# Reshaping a nanobody's interface with MmpR5

The target, the HTH-type transcriptional regulator MmpR5 from Bacteroidota: MEAPVKKELIEALGMHFENLYKMPPLATRIYAMLILTGSEGQTFEELMEATEASKSSVSTSINLLLQTQKIEYFTKPGDRKRHFRKNVNYLKNRLVNYTQQANKELKLFELTCAFMKQNHQASYIKNEKLTTIYRDYLKAIKLLMETTINKLDEIN

The starting nanobody: QLQLVETGGGLVKPGGSLRLSCVVSGFTVSNLWLAWVRQAPGKELEWVSSIDGIKGNTYYEDSVKGRFTISTDNAKNTLYLQMSSLKPEDTAVYYCARESLNSQEIVYWGQGTQVTVSS

The two are predicted to dock like this:
Amino acid sequence: MEAPVKKELIEALGMHFENLYKMPPLATRIYAMLILTGSEGQTFEELMEATEASKSSVSTSINLLLQTQKIEYFTKPGDRKRHFRKNVNYLKNRLVNYTQQANKELKLFELTCAFMKQNHQASYIKNEKLTTIYRDYLKAIKLLMETTINKLDEIN
Amino acid sequence: QLQLVETGGGLVKPGGSLRLSCVVSGFTVSNLWLAWVRQAPGKELEWVSSIDGIKGNTYYEDSVKGRFTISTDNAKNTLYLQMSSLKPEDTAVYYCARESLNSQEIVYWGQGTQVTVSS
């Protein structure tokens, strides 16, 4: 399988992040650019050139990414110029977020099952096998994510 | 409201020392990137030194490295520039300045303090 063109990958990641994180389009493209740049990062001026966007809109996007801990800034030895890069923990931070979402879904699913059992018992019993399968899926995904987070922490 | 008030300038002989102070009001120095910039007569503003108040890193223009030290005192909310081994070329009005975090542009500076290095 051939590697995609960088510009196309930035756009694909950007559209995905718009949906996933509910973030504005410029912020998601900047985040995608920084993921693909790696540990060297990019300066504010480089991001302005790459996006062809206004200073204020780029600054707003960077602030949003910093505040949500998706990116960080740093300086290189002997150079005061700030560079921005993806947060070194970005994979772990994504899994922590997914785990929190899975916890919420499992709790709400259990509450929904309890409500249906109390108020619509015939329907609950009819669907009990399906609800058991889905509950087991949610528990398994949660465990997998927690296990993976622990493995990432051991690399440390 | 942000206020930057510089003091400590004066007349000093070559090889001498001065300490500039900048009292910051309206913001906490440990949340800012702060700088010293200077302007010699008839010249453009020149960046001298910066401090990342958040992380503590310091940066210097090549001509002042080893002679100047930038620092902050969080308790007094004050920025300092310790100047030593002063040269006639250091003669300028020195300004305390706030940098924009992302673009590093100077977004505000005070009225300045005069430093004159002369025999």

The site on MmpR5 combined a helical patch (Phe44, Glu45, Lys55, Ser59, Ile62, Asn63, Leu66), aromatic strand residues (Tyr73, Phe74, Phe84) and a mostly basic loop (Thr75, Asp79, Arg80, Lys81, Arg82). The nanobody's CDR3 spanned the helices and loop, while CDR2 met the target's Tyr73 and Thr75. Numbering runs sequentially along each chain, without an antibody scheme.

All structures and binding outcomes here were predicted by a model, not measured. Each step was compared with its parent, the best design up to that point.

## 1. L101Q and N102V

In CDR3, Leu101 lay against the target's Arg82. Asn102 touched Phe44, Ile62 and Phe84 and hydrogen-bonded to Ser59 and Asn63. The variant ranked about the same, so the parent stayed.

Gln101 kept only a backbone hydrogen bond to Arg82, while Val102 rested against Phe44, Ser59 and Ile62 without hydrogen bonds. The replacements may have been neutral or offset each other.

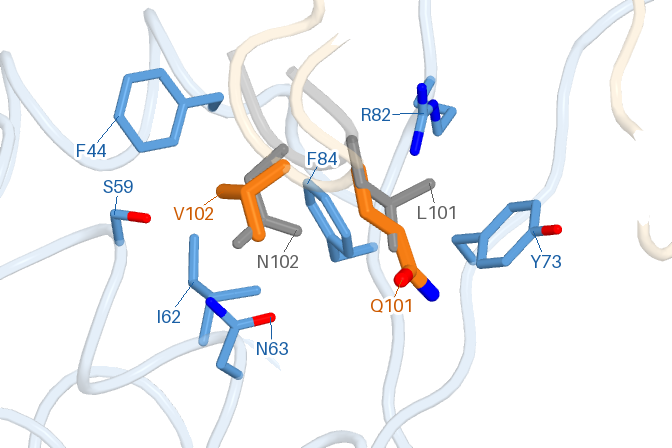
N102V and L101Q near target Phe44, Ser59, Ile62 and Arg82, with old side chains gray, new ones orange and target residues blue. Throughout, dashed lines are the polar contacts of just the one model drawn; some don't hold up in repeat predictions, and the text doesn't count them.

## 2. W33I and S103T

Trp33 in CDR1 touched the target's Arg82, and Ser103 in CDR3 touched Phe44. Computed binding went up, and this became the parent.

Ile33 still reached Arg82, and Thr103 touched target Lys55 as well as Phe44. The binder's Leu101 shifted from Arg82 to Phe84. Threonine's extra methyl or the reduced bulk at 33 could have improved the fit.

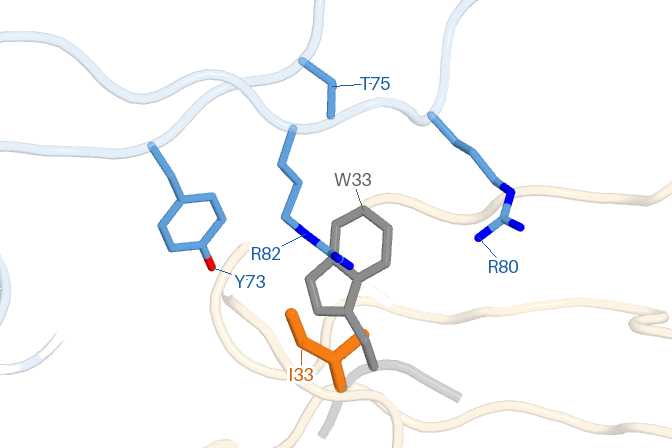
W33I beside target Tyr73, Arg80 and Arg82.

## 3. S100D and N102T

CDR3's Ser100 only grazed the target's Arg82, while Asn102 touched Phe44 and Ile62 and hydrogen-bonded to Ser59 and Asn63. Predicted affinity was higher, and both replacements were kept.

Thr102 bonded to Ser59 and lay against Ile62. The binder's Leu101 regained its backbone bond to Arg82, though Ile33 lost that arginine. Asp100 made little contact, but its charge may have suited the basic loop.

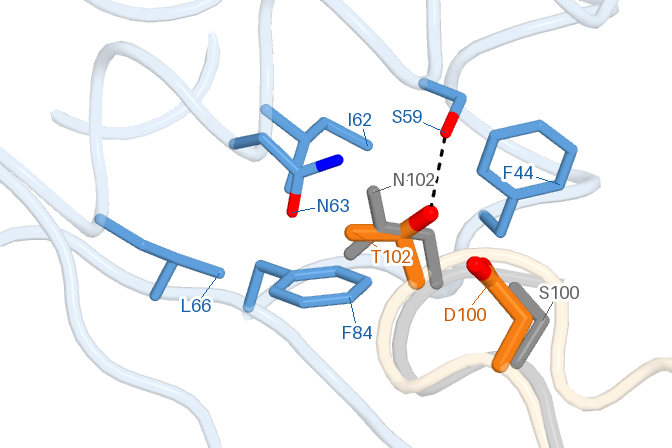
N102T and S100D, with target Ser59, Ile62 and Asn63.

## 4. I54M and Q104D

Ile54 in CDR2 skimmed the target's Tyr73. Gln104 in CDR3 lay along Lys81 and Arg82, hydrogen-bonding to the backbone of Arg80 and Arg82. The variant ranked far worse.

Met54 remained peripheral. Asp104 formed salt bridges with Lys81 and Arg82 but lost the backbone bonds, suggesting that charge pairing could not replace glutamine's longer reach and hydrogen-donating amide.

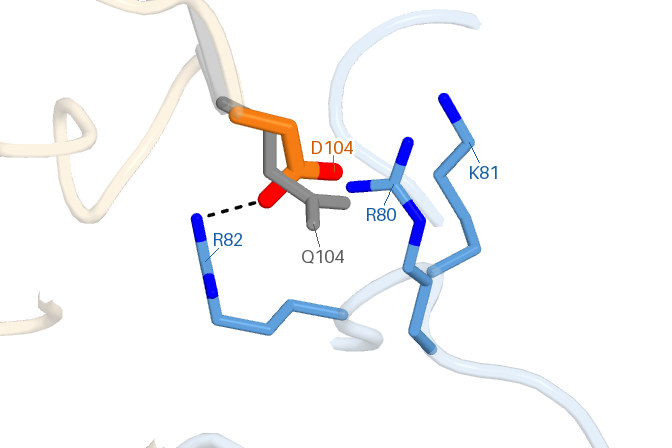
Q104D beside target Arg80, Lys81 and Arg82.

## 5. K55I, Y59H and L101W

In CDR2, the binder's Lys55 touched target Tyr73 and bonded to its backbone, while Tyr59 bonded to Thr75 and leaned on Arg80. Leu101 contacted Tyr73 and Arg82. Computed binding dropped sharply.

The model could not place this nanobody reliably, so contacts cannot explain the drop.

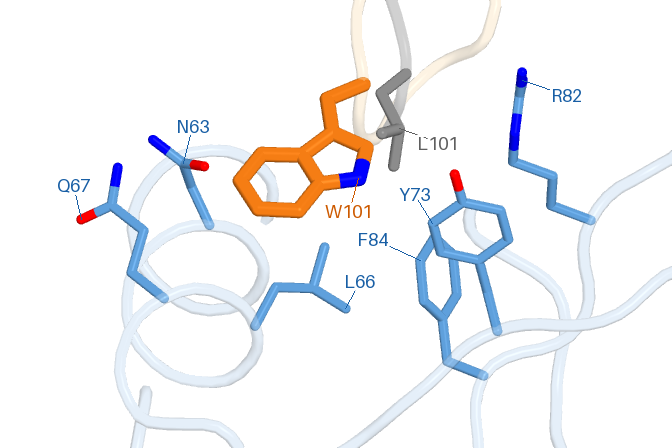
L101W among target Leu66, Tyr73, Arg82 and Phe84.

## 6. T28S, T102V and Q104P

Thr28 in CDR1 had no lasting contact. Thr102 met the target's Ser59 and Ile62, and Gln104 held the loop backbone. Together, the replacements were predicted to weaken binding.

Ser28 stayed uninvolved, and Val102 nestled against Phe44, Ser59, Ile62 and Phe84. Pro104, which cannot donate hydrogen bonds, nearly let go of the loop, probably the main cost.

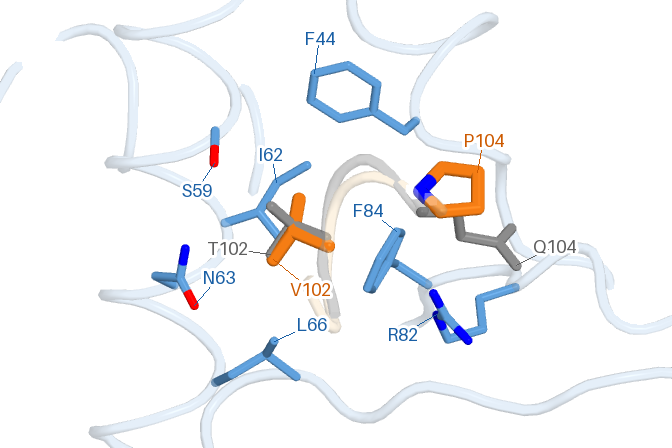
T102V and Q104P, with target Phe44, Ile62, Arg82 and Phe84.

## 7. L101Y, T102S and T103S

Leu101 touched the target's Tyr73 and Arg82, Thr102 its Ser59 and Ile62, and Thr103 its Phe44 and Lys55. Predicted affinity was much lower.

No dependable complex emerged. Adding a ring while removing neighboring methyl groups might have spoiled CDR3's shape.

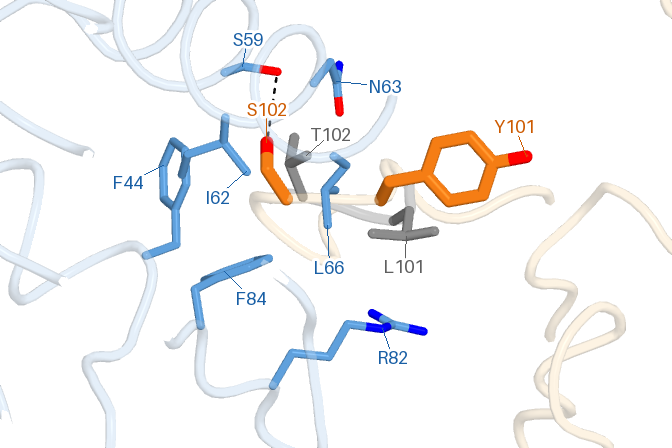
T102S and L101Y near target Ser59, Ile62 and Arg82.

## 8. T28S, T102V and E105D

Thr28 lacked a steady partner, and Thr102 bonded to the target's Ser59 beside Ile62. CDR3's Glu105 lay against target Lys55 in a salt bridge. This variant ranked better and became the parent.

Val102 traded its hydrogen bond for packing across Phe44, Ser59, Ile62 and Phe84, plausibly a good match for this largely hydrophobic patch. Asp105 kept the bridge, Ser28 stayed uninvolved, and Ile33 returned to Arg82. Step 6 shared T28S and T102V, so the difference lay in keeping Gln104, adding Asp105, or both.

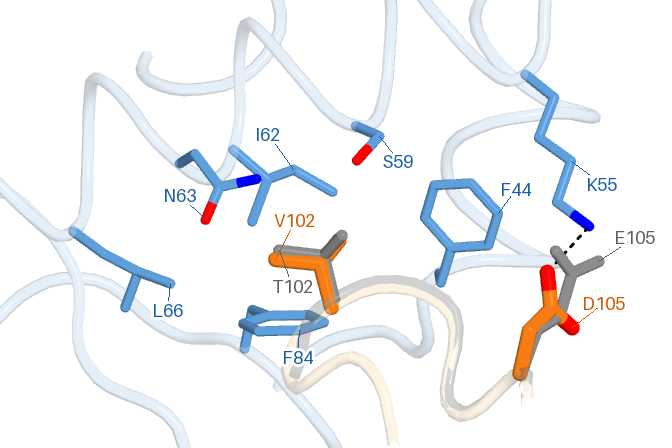
T102V and E105D, with target Phe44, Lys55, Ile62 and Phe84.

## 9. L101V and D105Y

Leu101 rested on the target's Tyr73 and Arg82, and Asp105 paired with its Lys55. Computed binding went down.

The shorter Val101 kept Tyr73 and the backbone bond but no longer packed against Arg82. Tyr105 touched target Lys55 without a salt bridge, and Thr103 lost that lysine. These losses apparently outweighed contacts gained nearby.

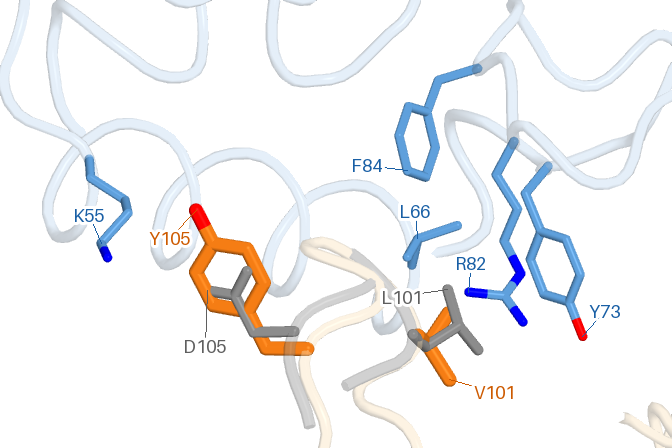
L101V and D105Y, with target Lys55, Tyr73 and Arg82.

## 10. I33E and Y59N

Ile33 touched the target's Arg82, while Tyr59 spanned Thr75 and Arg80. The pair was predicted to weaken binding greatly.

Glu33 and the binder's Asp52 gained salt bridges to Arg82, but its Glu99 lost one, perhaps through competition. Asn59 scarcely reached the loop, so losing tyrosine's ring and hydrogen bond probably contributed.

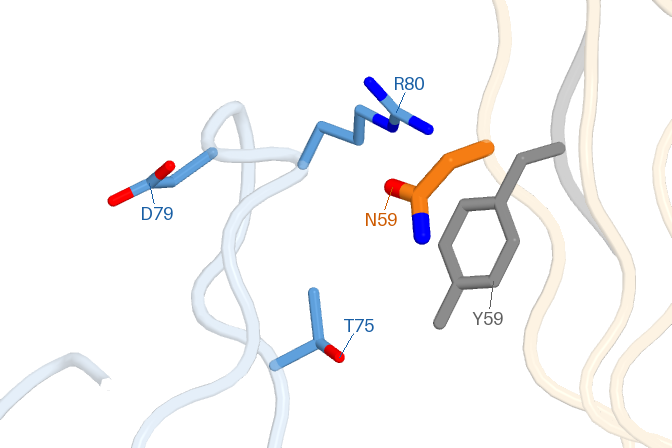
Y59N beside target Thr75, Asp79 and Arg80.

## 11. T103M and D105W

Thr103 contacted the target's Phe44 and Lys55, and Asp105 bridged to the same lysine. The result ranked worse.

Met103 touched Phe44 and Ser59, while Trp105 lay against target Lys55. As in step 9, an aromatic ring seemed a poor substitute for the charge pair, though neither step isolated it.

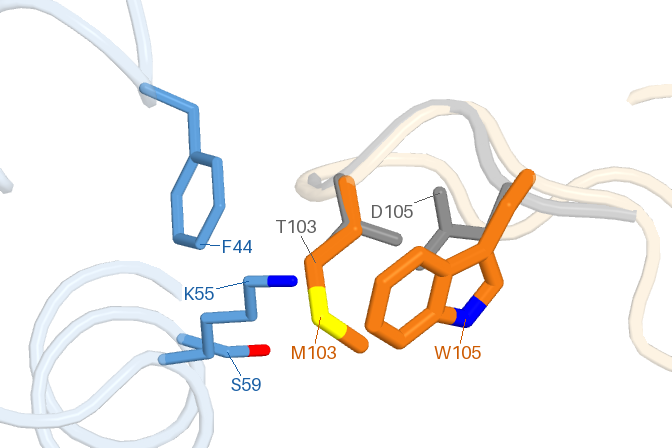
T103M and D105W near target Phe44, Lys55 and Ser59.

## 12. I33E, T103W and D105W

Ile33 met the target's Arg82, Thr103 its Phe44 and Lys55, and Asp105 that lysine's charge. Predicted affinity was far lower.

The nanobody's placement was uncertain, leaving crowding by the tryptophans as only a guess.

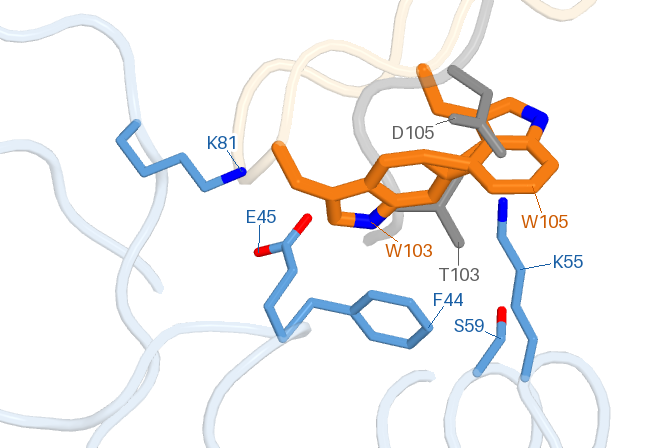
T103W and D105W overlaid on the parent's pose, with target Phe44, Glu45 and Lys55.

## 13. E99D, V102L and Q104Y

CDR3's Glu99 formed salt bridges with the target's Arg80 and Arg82, Val102 sat on the hydrophobic patch, and Gln104 bonded to the loop backbone. Computed binding fell steeply.

With several anchors changed and no trustworthy geometry, the cause remained open.

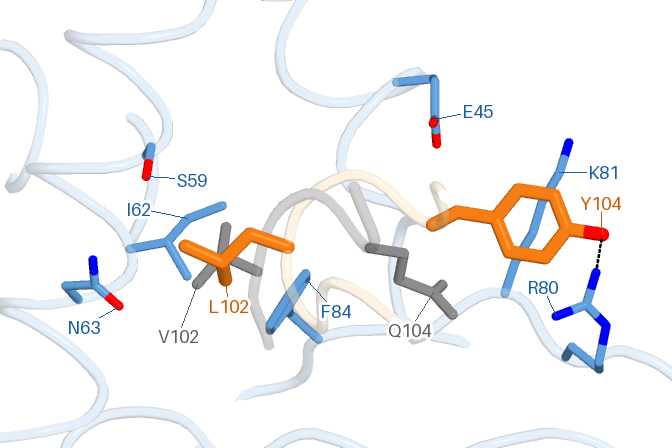
V102L and Q104Y, with target Ile62, Arg80, Lys81 and Phe84.

## 14. V102T and Q104E

Val102 touched the target's Phe44, Ser59, Ile62 and Phe84, and Gln104 held the backbone of Arg80 and Arg82. This combination ranked worse.

Thr102 bonded to Ser59 but lost Phe44. Glu104 bridged to Lys81 and Arg82, yet gave up the Arg80 backbone bond and sat near target Glu45, where repulsion may have added to the cost.

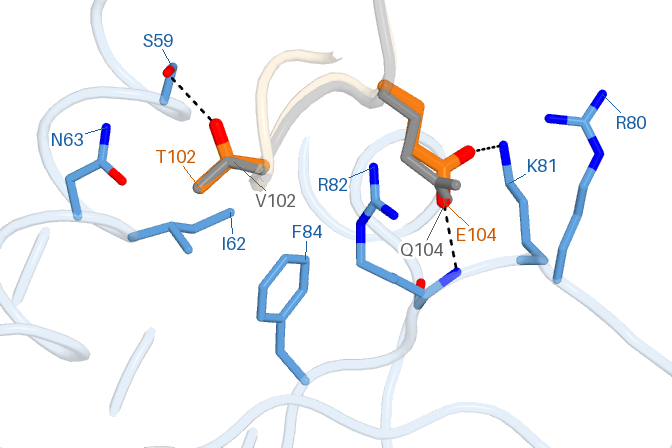
V102T and Q104E near target Ser59, Arg80, Lys81 and Arg82.

## 15. D100S, L101P and Q104E

Asp100 brushed the target's Ser59 and Arg82, Leu101 lay on Tyr73 and Arg82, and Gln104 gripped the loop backbone. Predicted affinity came out much lower.

Ser100 gained a backbone bond to Arg82, but Pro101, lacking a backbone NH, lost its own along with its packing. Glu104 again sat near Glu45. Proline plausibly deepened the loss relative to step 14, though removing Asp100's charge could also have mattered.

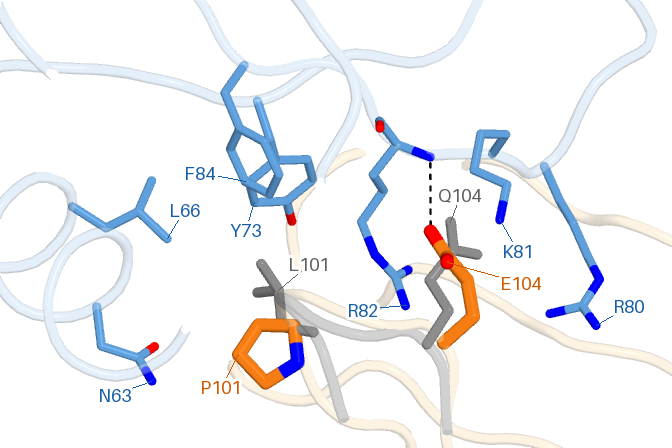
Q104E and L101P, with target Tyr73, Arg80, Lys81 and Arg82.

## 16. I54L, K55D and Y59E

In CDR2, Ile54 grazed the target's Tyr73, Lys55 bonded to that residue's backbone, and Tyr59 engaged Thr75 and Arg80. The variant ranked far worse.

All the new side chains made only glancing contact. Asp55 and Glu59 probably lacked the reach and hydrogen-bond donors of their predecessors.

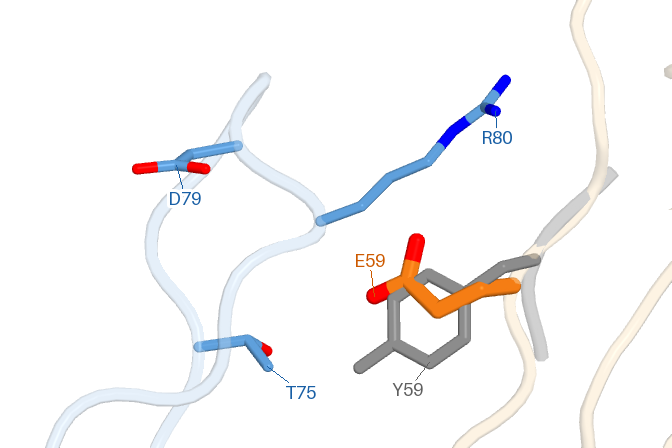
Y59E beside target Thr75, Asp79 and Arg80.

## 17. I33F and Q104W

Ile33 and Gln104 both touched the target's Arg82, with Gln104 also bonding to the loop backbone. These replacements were predicted to weaken binding substantially.

Phe33 kept Arg82, and Trp104 covered Arg80, Lys81 and Arg82 without the backbone bonds. Broader contact apparently could not compensate.

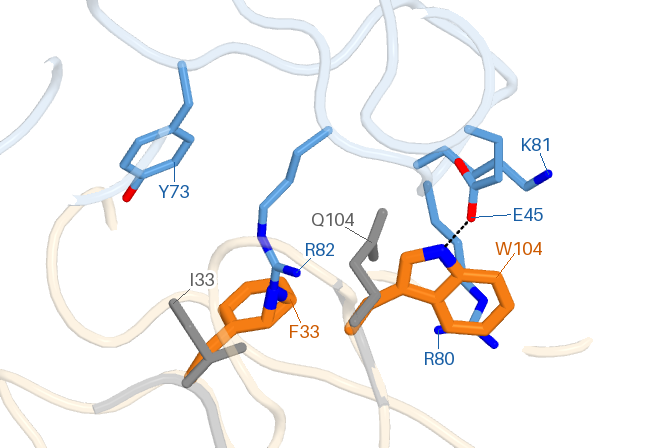
Q104W and I33F around target Arg80, Lys81 and Arg82.

## 18. I33D, Y59Q and E99W

Ile33 touched the target's Arg82, Tyr59 met Thr75 and Arg80, and Glu99 paired with both arginines. Computed binding went down sharply.

The model settled on no reliable arrangement, although losing Glu99's charge and Tyr59's ring could have loosened the hold on the loop.

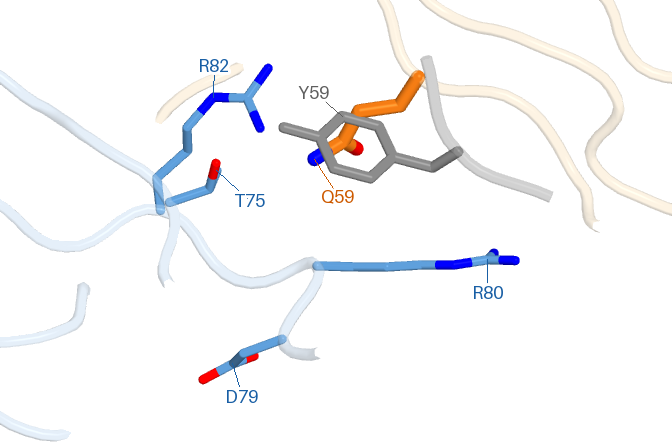
Y59Q near target Thr75, Asp79, Arg80 and Arg82.

## The final design and what MmpR5 wants

The step 8 design was best overall and ranked far better than the start. It carried T28S, W33I, S100D, N102V, S103T and E105D, and its interface was predicted with confidence.

Final sequence: QLQLVETGGGLVKPGGSLRLSCVVSGFSVSNLILAWVRQAPGKELEWVSSIDGIKGNTYYEDSVKGRFTISTDNAKNTLYLQMSSLKPEDTAVYYCAREDLVTQDIVYWGQGTQVTVSS

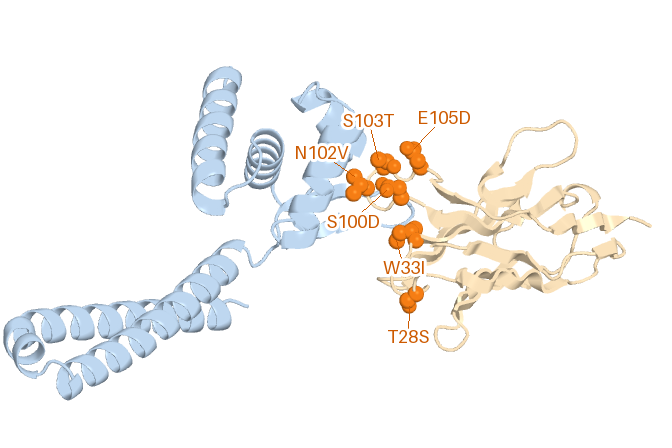
The final complex, with the target pale blue, the binder pale orange and side chains differing from the start as orange spheres.

At the target's basic loop, the predictions favored Gln104 for backbone hydrogen bonds, Glu99 for pairing with Arg80 and Arg82, and aliphatic Ile33 and Leu101 against Arg82. The binder's aromatic Tyr59 and framework Trp47 lay against Arg80, with Tyr59 also bonding to Thr75, while its Asp52 and Lys55 hydrogen-bonded to Tyr73.

On the helical side, they favored compact, branched Val102 and Thr103 around target Phe44, and an acid at 105 facing target Lys55.

They disfavored variants that replaced Gln104 or Tyr59, put an acid at 33, or introduced proline or large aromatics into CDR3, though these replacements always came with others. Even on a basic loop, designs that added salt bridges while giving up well-placed hydrogen bonds ranked worse.